Engineer: How does a binder cover exposed aromatic side chains while satisfying the lysines, arginines and backbone groups around them? That is the problem at this site on an outer membrane lipoprotein-sorting protein from Bacteroidota.

The target sequence, possibly one domain of the protein, is: MLTRYFLFGLLLLASPLLAQKTDNPPAEGFDMAGSDARAVQIADEVMAAQGGRKAWDNTHHIAWTFLGFRRLHWDKWTGDVRIDNLRNDQTILVNINTEKGRVFRNGKEETNPDSVAKYVKQGKGAWINDAYWLLMPFKLKDSGVTLKDLGEAKTEDGKPADLIQLTFKGVGNTPDNKYHVWVDKATRLVSQWAYYPKFTDEKPGFTLPWTDYQTYGQIKLSGKRGPRELSDIRVFTKLPKSVYTSFERPK

The starting minibinder, 67 residues long, is: MKYFSEDEKKALTERLIELLKRRKEAKRKGKFGDREARDQNEIDNLYFILEAYIGYEKLYEKIKEYL

Predicted complex (target, then binder):
């Protein structure tokens, strides 16, 4: 299948330059000009190690529990997301592209339009955050990202890695935060990340390992972040529409 | 755990407090937008990380006036 598309991909109409990016094209808004070529190559190797761009694009529904307190179901093809709060009865149903949705809380559906808009925005925000903790390796060339090559480094447990820096299109004069990401020399999987609350910080706020990679459908995902986990990770080719339309929680 | 020195725990706690103060001010002004949603995500991340390393009681005592 992939080989036939590559052969039929003569619409590439391509110069040799097009071939350099055909397997993992960046999102619109990725900062290619501000990114180091080696860091972009490392991002492409990470995508390949996690199953490849085609496998990622073909992954339809993903569900996971974020740090024991939110359960997410995401239809990647429609943008529909279900977010269940595991510490109370709140459920947010949101489409992340339209930013429209419905909210259940305190035993009833929210009906005040301003309240709905507030919680729907919070739900999209939670999806952005929680998806990044699970799926950041697939998002290294997303809109707004700049990649820098920081050379070789060891993880906290002494394993050799390539180190890249992620910064984001910030508000104001400088980016607010940054990440350092270790890519294992042998496996080409992300093995560690470090969060810097301010770009100018010399030390990270936290450094956490990415361990316990398992295969889910056609992709590999890490469920462990030291003392916390992304748990009950599932991939589905099909889910009932009620997962994204009903406040009854899926089993 | 070598991932969190005492200096790092302090820095994360100070960052969490900074975000909580910012959230409290935003609530007072009736603001809720993309920045406030992003701030809430960072609050959640930092809280659950710090809870694992310093414990609920110590963390709560440090942040309760900003909640």
């Amino acid at each position: 299948m992939l080989t036939r598309y590559f052969l039929f991909g003569l619409l590439l109409l391509a110069s040799p330059l097009l071939a350099q990016k055909t397997d993992n094209p960046p999102a619109e808004g990725f900062d290619m000009a501000g990114s180091d070529a080696r860091a972009v190559q490392i991002a492409d190797e990470v995508m390949a190690a996690q199953g490849g761009r085609k496998a990622w694009d073909n992954t339809h529904h993903i569900a996971w529990t974020f740090l024991g307190f939110r359960r997410l179901h995401w239809d990647k093809w429609t943008g529909d997301v279900r977010i269940d709060n595991l510490r109370n009865d709140q459920t947010i149903l949101v489409n992340i592209n339209t930013e429209k949705g419905r909210v259940f809380r305190n035993g009833k559906e929210e009906t005040n339009p301003d309240s709905v808009a507030k919680y729907v925005k919070q739900g999209k925000g939670a999806w952005i955050n929680d998806a990044y903790w699970l799926l950041m390796p697939f998002k290294l060339k997303d809109s707004g990202v700049t990649l820098k090559d920081l050379g070789e480094a060891k993880t906290e447990d002494g394993k050799p890695a390539d180190l890249i820096q992620l910064t984001f299109k910030g508000v104001g004069n400088t980016p607010d935060n940054k990440y350092h990401v270790w890519v294992d020399k042998a496996t080409r999987l992300v093995s560690q990340w470090a969060y810097y609350p301010k770009f100018t910080d010399e030390k990270p706020g936290f450094t956490l390992p990415w361990t316990d990679y398992q295969t889910y459908g056609q992709i590999k995902l890490s469920g462990k972040r030291g003392p916390r986990e992304l748990s009950d990770i599932r991939v589905f080719t099909k889910l009932p529409k009620s997962v994204y339309t009903s406040f009854e929680r899926p089993k | 755990m070598k991932y969190f020195s005492e200096d790092e725990k302090k820095a994360l706690t100070e960052r969490l407090i900074e975000l909580l103060k910012r959230r409290k001010e935003a609530k007072r002004k009736g603001k809720f937008g993309d920045r406030e949603a992003r701030d809430q995500n960072e609050i959640d991340n930092l809280y659950f990380i710090l809870e694992a390393y310093i414990g609920y009681e110590k963390l709560y005592e440090k942040i309760k006036e900003y909640l």

Analyst: Every structure and change in binding here is a computational prediction, not a measurement.

Engineer: What does Ala37 to Val do in the binder's second helix?

Analyst: Predicted binding is far stronger. The start has no reliable placement on the target, whereas this variant settles with Val37 against target Lys121. The added methyl groups plausibly cover the lysine's hydrocarbon stem. This becomes the current lead.

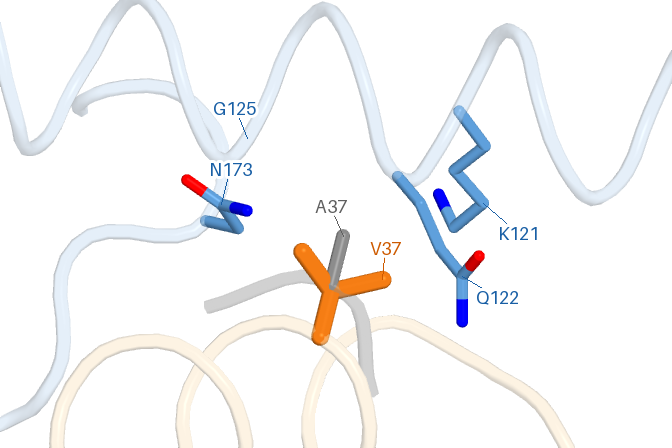
Ala37 to Val near target Lys121 and Gln122, with the old side chain gray, the new one orange and target residues blue. The close-ups each come from a single predicted structure, whose polar contacts are dashed; the text follows the consensus of the predictions, so the two can differ.

Engineer: And Leu12 to Phe, in the first helix?

Analyst: Predicted affinity falls sharply. Leu12 rests on target Gly205, and with Phe the binder's placement becomes uncertain. A rigid ring may not fit so near the target backbone.

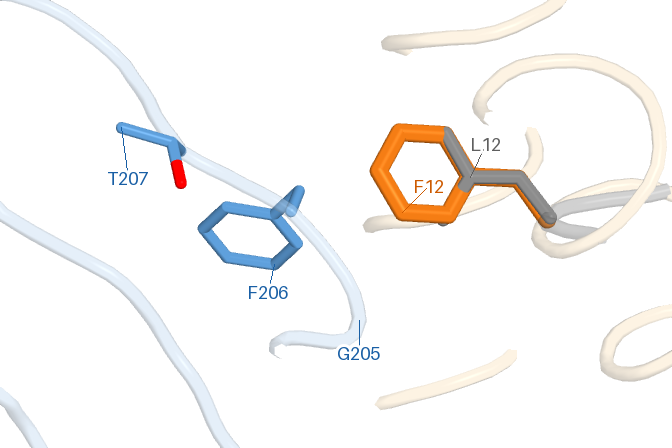
Leu12 to Phe, overlaid on the earlier pose, near target Gly205 and Phe206.

Engineer: What about Phe32 to Ile, in a binder loop?

Analyst: The modelled interaction gets much weaker. Phe32 spans target Lys118, Lys121 and Gln122, while Ile reaches only Lys118, suggesting that the ring's breadth matters. Elsewhere, Val37 gains target Gly125, but binder Phe4 loses target Phe206.

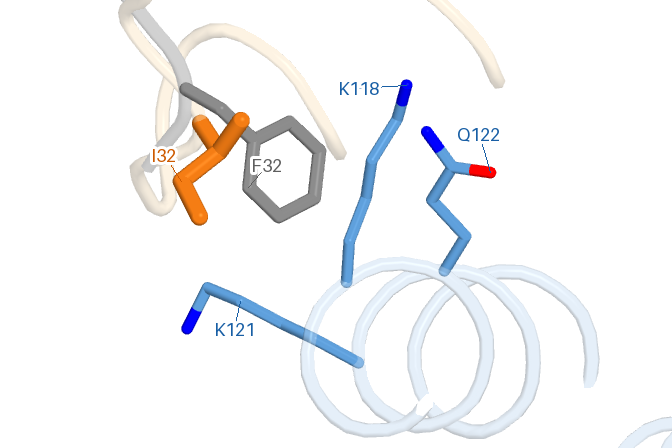
Phe32 to Ile beside target Lys118, Lys121 and Gln122.

Engineer: Suppose one step combines Asn41 to Gln and Ala52 to Pro, both in the second helix?

Analyst: Predicted binding is far weaker, with no dependable pose. Asn41 hydrogen-bonds to the backbone of target Gly125, and Ala52 sits against target Pro227 and Arg228. A longer amide could miss that bond, and proline could distort the helix; either may be responsible.

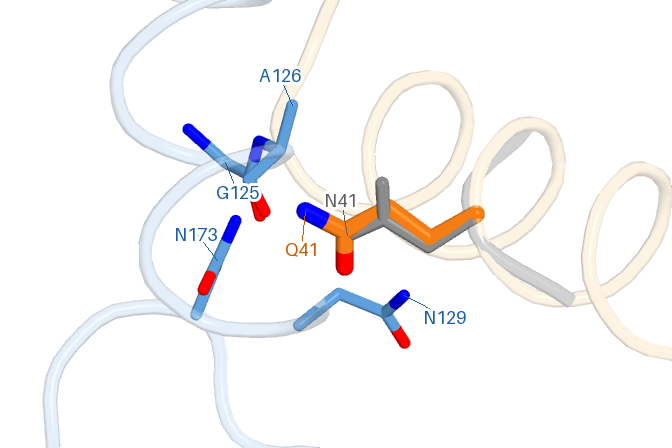
Asn41 to Gln, overlaid on the earlier pose, near target Gly125 and Asn129.

Engineer: How does Asn45 to Phe fare in the same helix?

Analyst: Predicted affinity falls steeply. Asn45 touches target Trp133 and hydrogen-bonds to Asn129. Phe keeps Trp133 and adds target Tyr195 and Phe206, but loses the bond. The extra aromatic contact apparently cannot replace a compact polar fit.

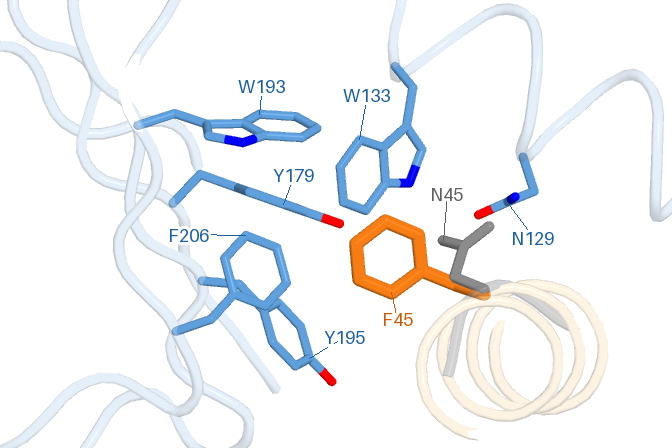
Asn45 to Phe, with the old binder overlaid on the new pose, near target Asn129 and Trp133.

Engineer: What happens with Val37 to Met?

Analyst: The modelled interaction weakens greatly. Met still touches target Lys121, but binder Phe32 loses target Gln122. The longer chain may disturb the neighbouring packing.

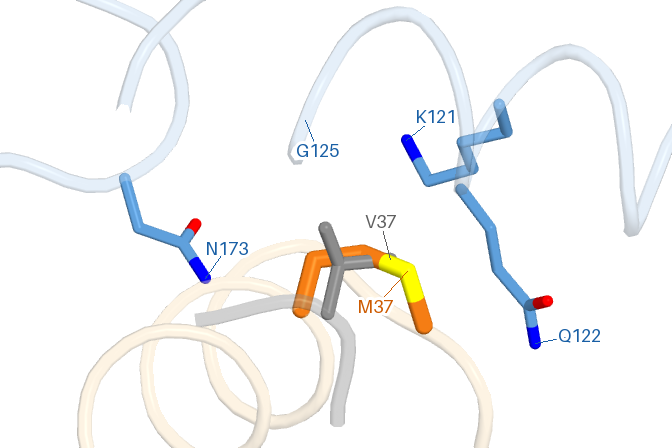
Val37 to Met near target Lys121 and Gln122.

Engineer: And Val37 to Phe?

Analyst: That gives far weaker predicted binding. Valine's fit against target Lys121 gives way to an uncertain arrangement of the whole complex, perhaps because the ring needs too much room.

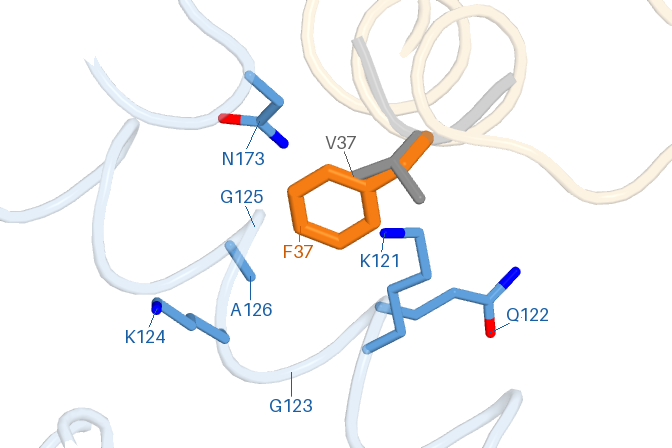
Val37 to Phe, overlaid on the earlier pose, near target Lys121 and Gly125.

Engineer: What about Asn45 to Leu with Ala52 to Trp?

Analyst: Predicted affinity drops a long way, and no reliable pose emerges. Leucine cannot supply the hydrogen bond to target Asn129, and tryptophan may crowd target Pro227 and Arg228. This step cannot separate those effects.

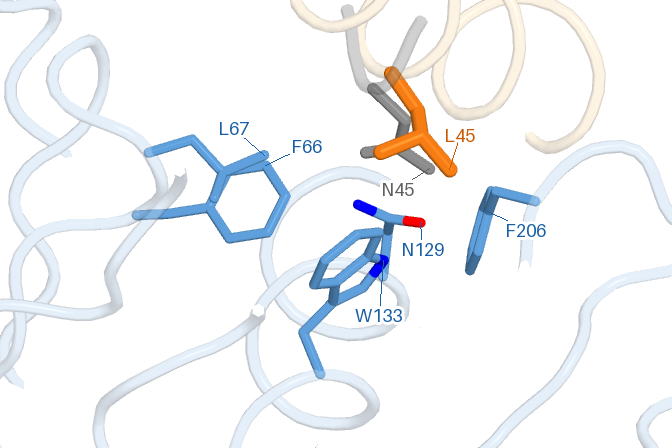
Asn45 to Leu near target Asn129 and Trp133.

Engineer: In the binder's opening loop, what does Tyr3 to Ile do?

Analyst: It makes the modelled interaction much weaker. Tyr3 lies against target Pro209, while the Ile variant has no trustworthy placement. Aromatic faces pack well on proline rings, which a branched chain may fail to imitate.

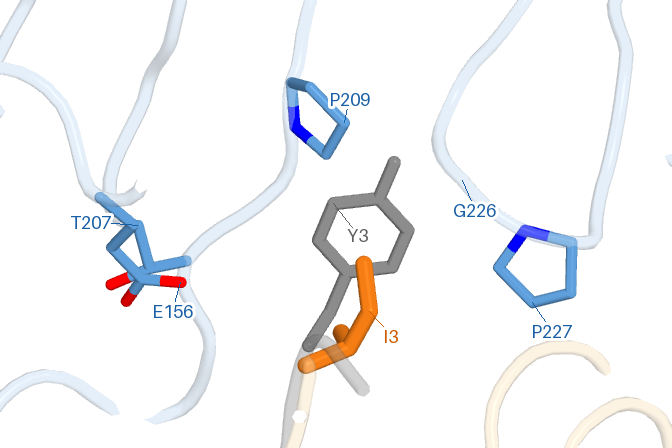
Tyr3 to Ile, overlaid on the earlier pose, near target Glu156 and Pro209.

Engineer: And Met1 to Phe together with Asn41 to Leu?

Analyst: Predicted binding is much weaker. The binder's first residue shifts from target Pro227 to Glu156 and Pro209. Leu41 touches target Gly125, Ala126 and Asn129 without the backbone hydrogen bond, and binder Ile49 loses target Leu208. The missing bond is a plausible cause, but neither swap is isolated.

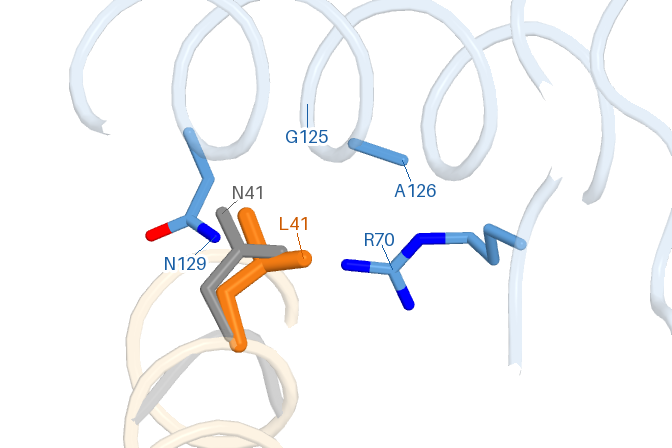
Asn41 to Leu near target Gly125, Ala126 and Asn129.

Engineer: How does Tyr3 to Leu compare with the current lead?

Analyst: Predicted affinity falls heavily, and the pose is uncertain. Like isoleucine, leucine is hydrophobic but offers target Pro209 no flat ring, and it lacks tyrosine's hydroxyl. Either feature could matter.

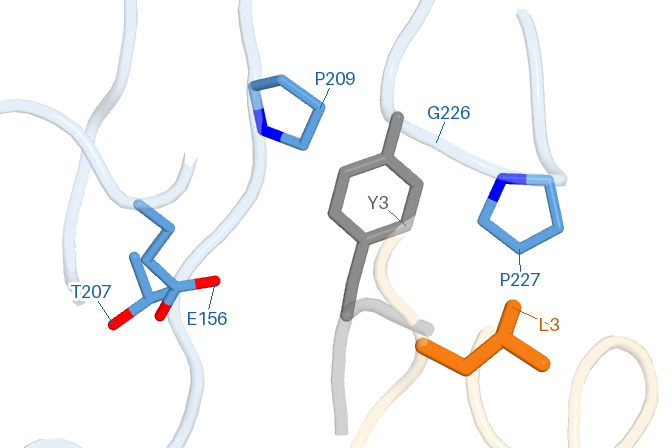
Tyr3 to Leu, overlaid on the earlier pose, near target Glu156 and Pro209.

Engineer: What comes of Val37 to Pro?

Analyst: A far weaker modelled interaction. Proline only grazes target Lys121, and binder Phe32 loses that lysine too. Proline also lacks a backbone amide hydrogen, so it may unsettle the helix.

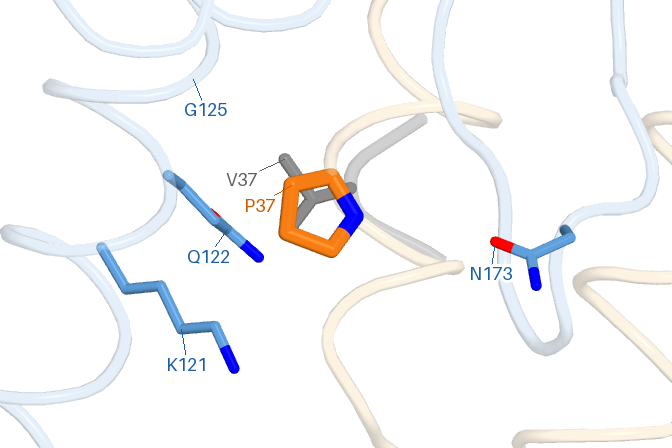
Val37 to Pro near target Lys121 and Gln122.

Engineer: What about Leu12 to Met plus Asn41 to Arg?

Analyst: Predicted binding weakens greatly, leaving no dependable pose. The original residues sit against target Gly205 and Gly125 respectively, where long replacements may lack room. The blame cannot be divided between them.

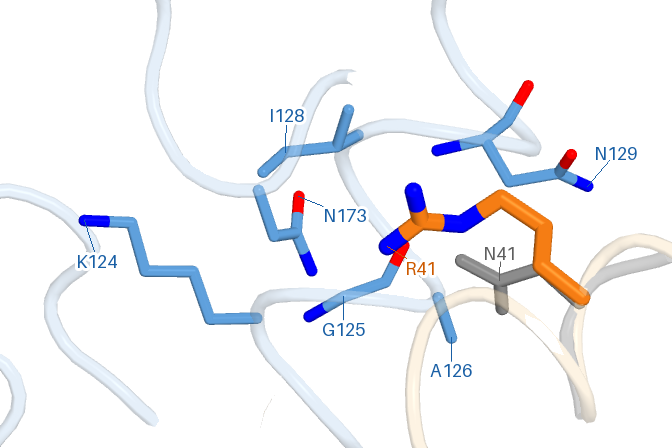
Asn41 to Arg, overlaid on the earlier pose, near target Gly125 and Asn129.

Engineer: And Asn45 to Trp with Ala52 to Glu?

Analyst: Predicted affinity falls sharply. Trp45 retains a hydrogen bond to target Asn129 and adds contacts with Phe66, Tyr195 and Phe206. Salt bridges form from binder Glu52 and Glu18 to target Arg228 and Lys198 respectively. However, binder Glu51 loses its own bridge to Arg228, while binder Phe48 and Ile49 lose target Leu67 and Leu208. The new contacts seem to come at the expense of the existing fit.

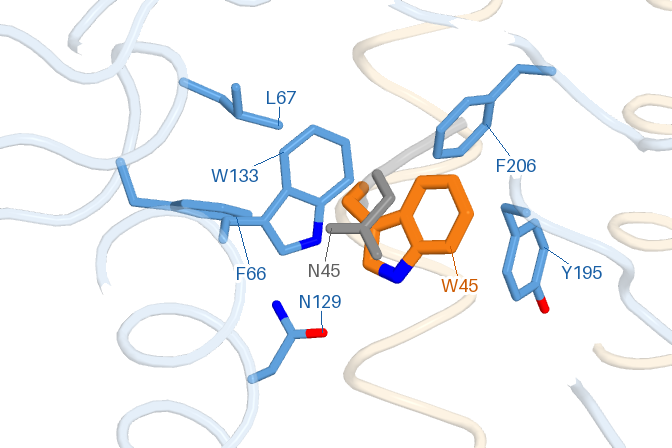
Asn45 to Trp near target Phe66, Asn129 and Trp133.

Engineer: How about Tyr3 to Trp with Asn45 to Met?

Analyst: The modelled interaction gets far weaker. Trp3 keeps target Pro209 and adds Glu156. Met45 reaches more target aromatics but gives up the bond to Asn129, and binder Arg15 approaches the similarly charged target Lys198. Those costs may outweigh the packing, though each swap's share is unknown.

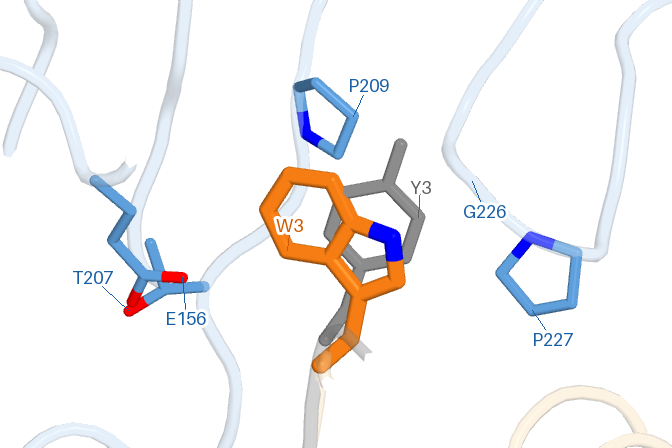
Tyr3 to Trp near target Glu156 and Pro209.

Engineer: What does Phe4 to Val do in the opening loop?

Analyst: Predicted affinity rises. Phe4 lies against target Phe206 and Leu208, whereas Val only brushes Thr207 and Leu208, and binder Leu12 now reaches Phe206. Removing bulk may let the first helix settle better. The current lead now carries Val4 and Val37.

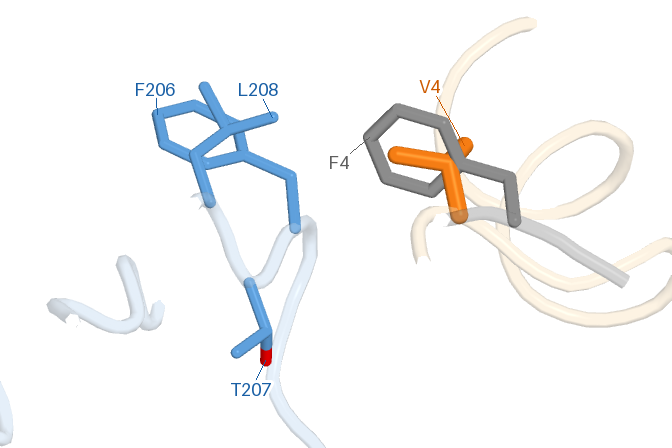
Phe4 to Val near target Phe206, Thr207 and Leu208.

Engineer: And Leu12 to Asn with Glu42 to Met, one in each helix?

Analyst: Predicted binding is about the same. Asn12 trades contact with target Phe206 for a hydrogen bond to the Gly205 backbone. Met42 keeps target Tyr195 and adds Pro197, while binder Asn45 gains a bond to target Trp133. Gains and losses may cancel, and neither swap is kept.

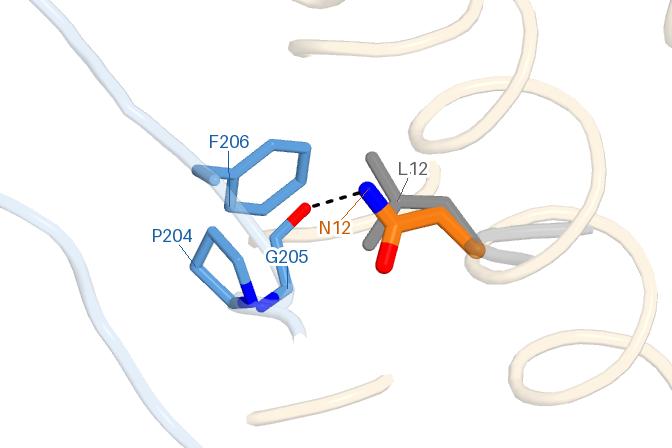
Leu12 to Asn near target Pro204, Gly205 and Phe206.

Engineer: What about Leu12 to Ser with Phe48 to Leu, again one in each helix?

Analyst: The modelled interaction gets stronger, and both swaps are kept. Ser12 replaces leucine's packing with a hydrogen bond to the backbone of target Gly205. Leu48 loses target Arg87 but keeps Leu67, Phe69 and Arg228. Elsewhere, binder Tyr3 bonds to target Asp157, binder Asp7 pairs with target Lys203, and binder Glu8 meets target Pro204. Smaller side chains may allow closer seating, but neither swap earns the credit alone.

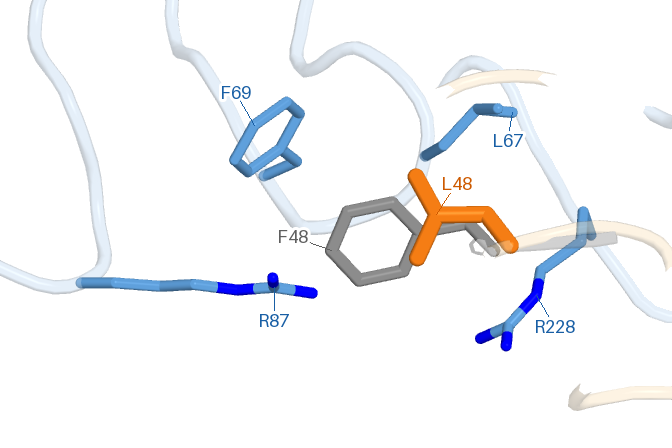
Phe48 to Leu near target Leu67, Phe69, Arg87 and Arg228.

Engineer: Which design ranks highest overall?

Analyst: The one carrying Val4, Ser12, Val37 and Leu48, with far stronger predicted binding than the start and a confidently modelled interface.

Its sequence is: MKYVSEDEKKASTERLIELLKRRKEAKRKGKFGDREVRDQNEIDNLYLILEAYIGYEKLYEKIKEYL

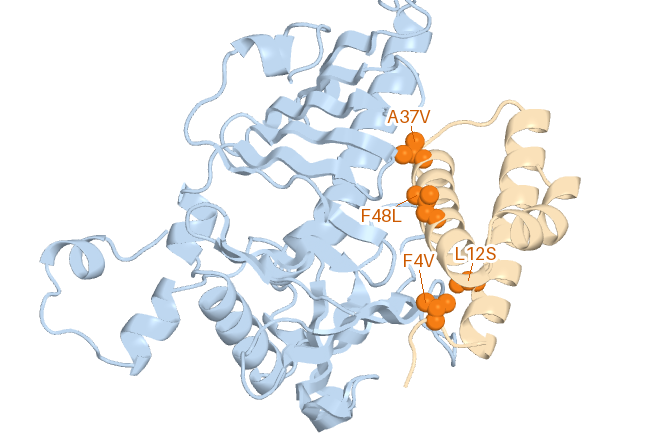
The whole final complex, with the target pale blue, the binder pale orange and side chains that differ from the start as orange spheres.

Engineer: So what does this target want from a binder?

Analyst: Against the target's Lys118 to Gln122 stretch, the predictions favor a broad ring at binder position 32 and compact, branched valine at 37. They favor short amides at 41 and 45, bonding to target Gly125 and Asn129, although the evidence for 41 comes only from paired swaps.

Along target Gly205 to Pro209, they favor tyrosine at binder position 3, valine over phenylalanine at 4, and small, polar serine at 12 when paired with leucine at 48. Binder Leu46, Leu48, Ile49, Ala52 and Tyr53 supply further packing. Binder Asp34, Asp44 and Glu51 form salt bridges with target Lys121, Arg70 and Arg228, though no step tests those acids.

The predictions argue against aliphatic replacements at binder positions 3 and 32, rings at 12, 37 and 45, and proline in the second helix. Above all, they disfavor added bulk that gains contacts while displacing established packing or hydrogen bonds.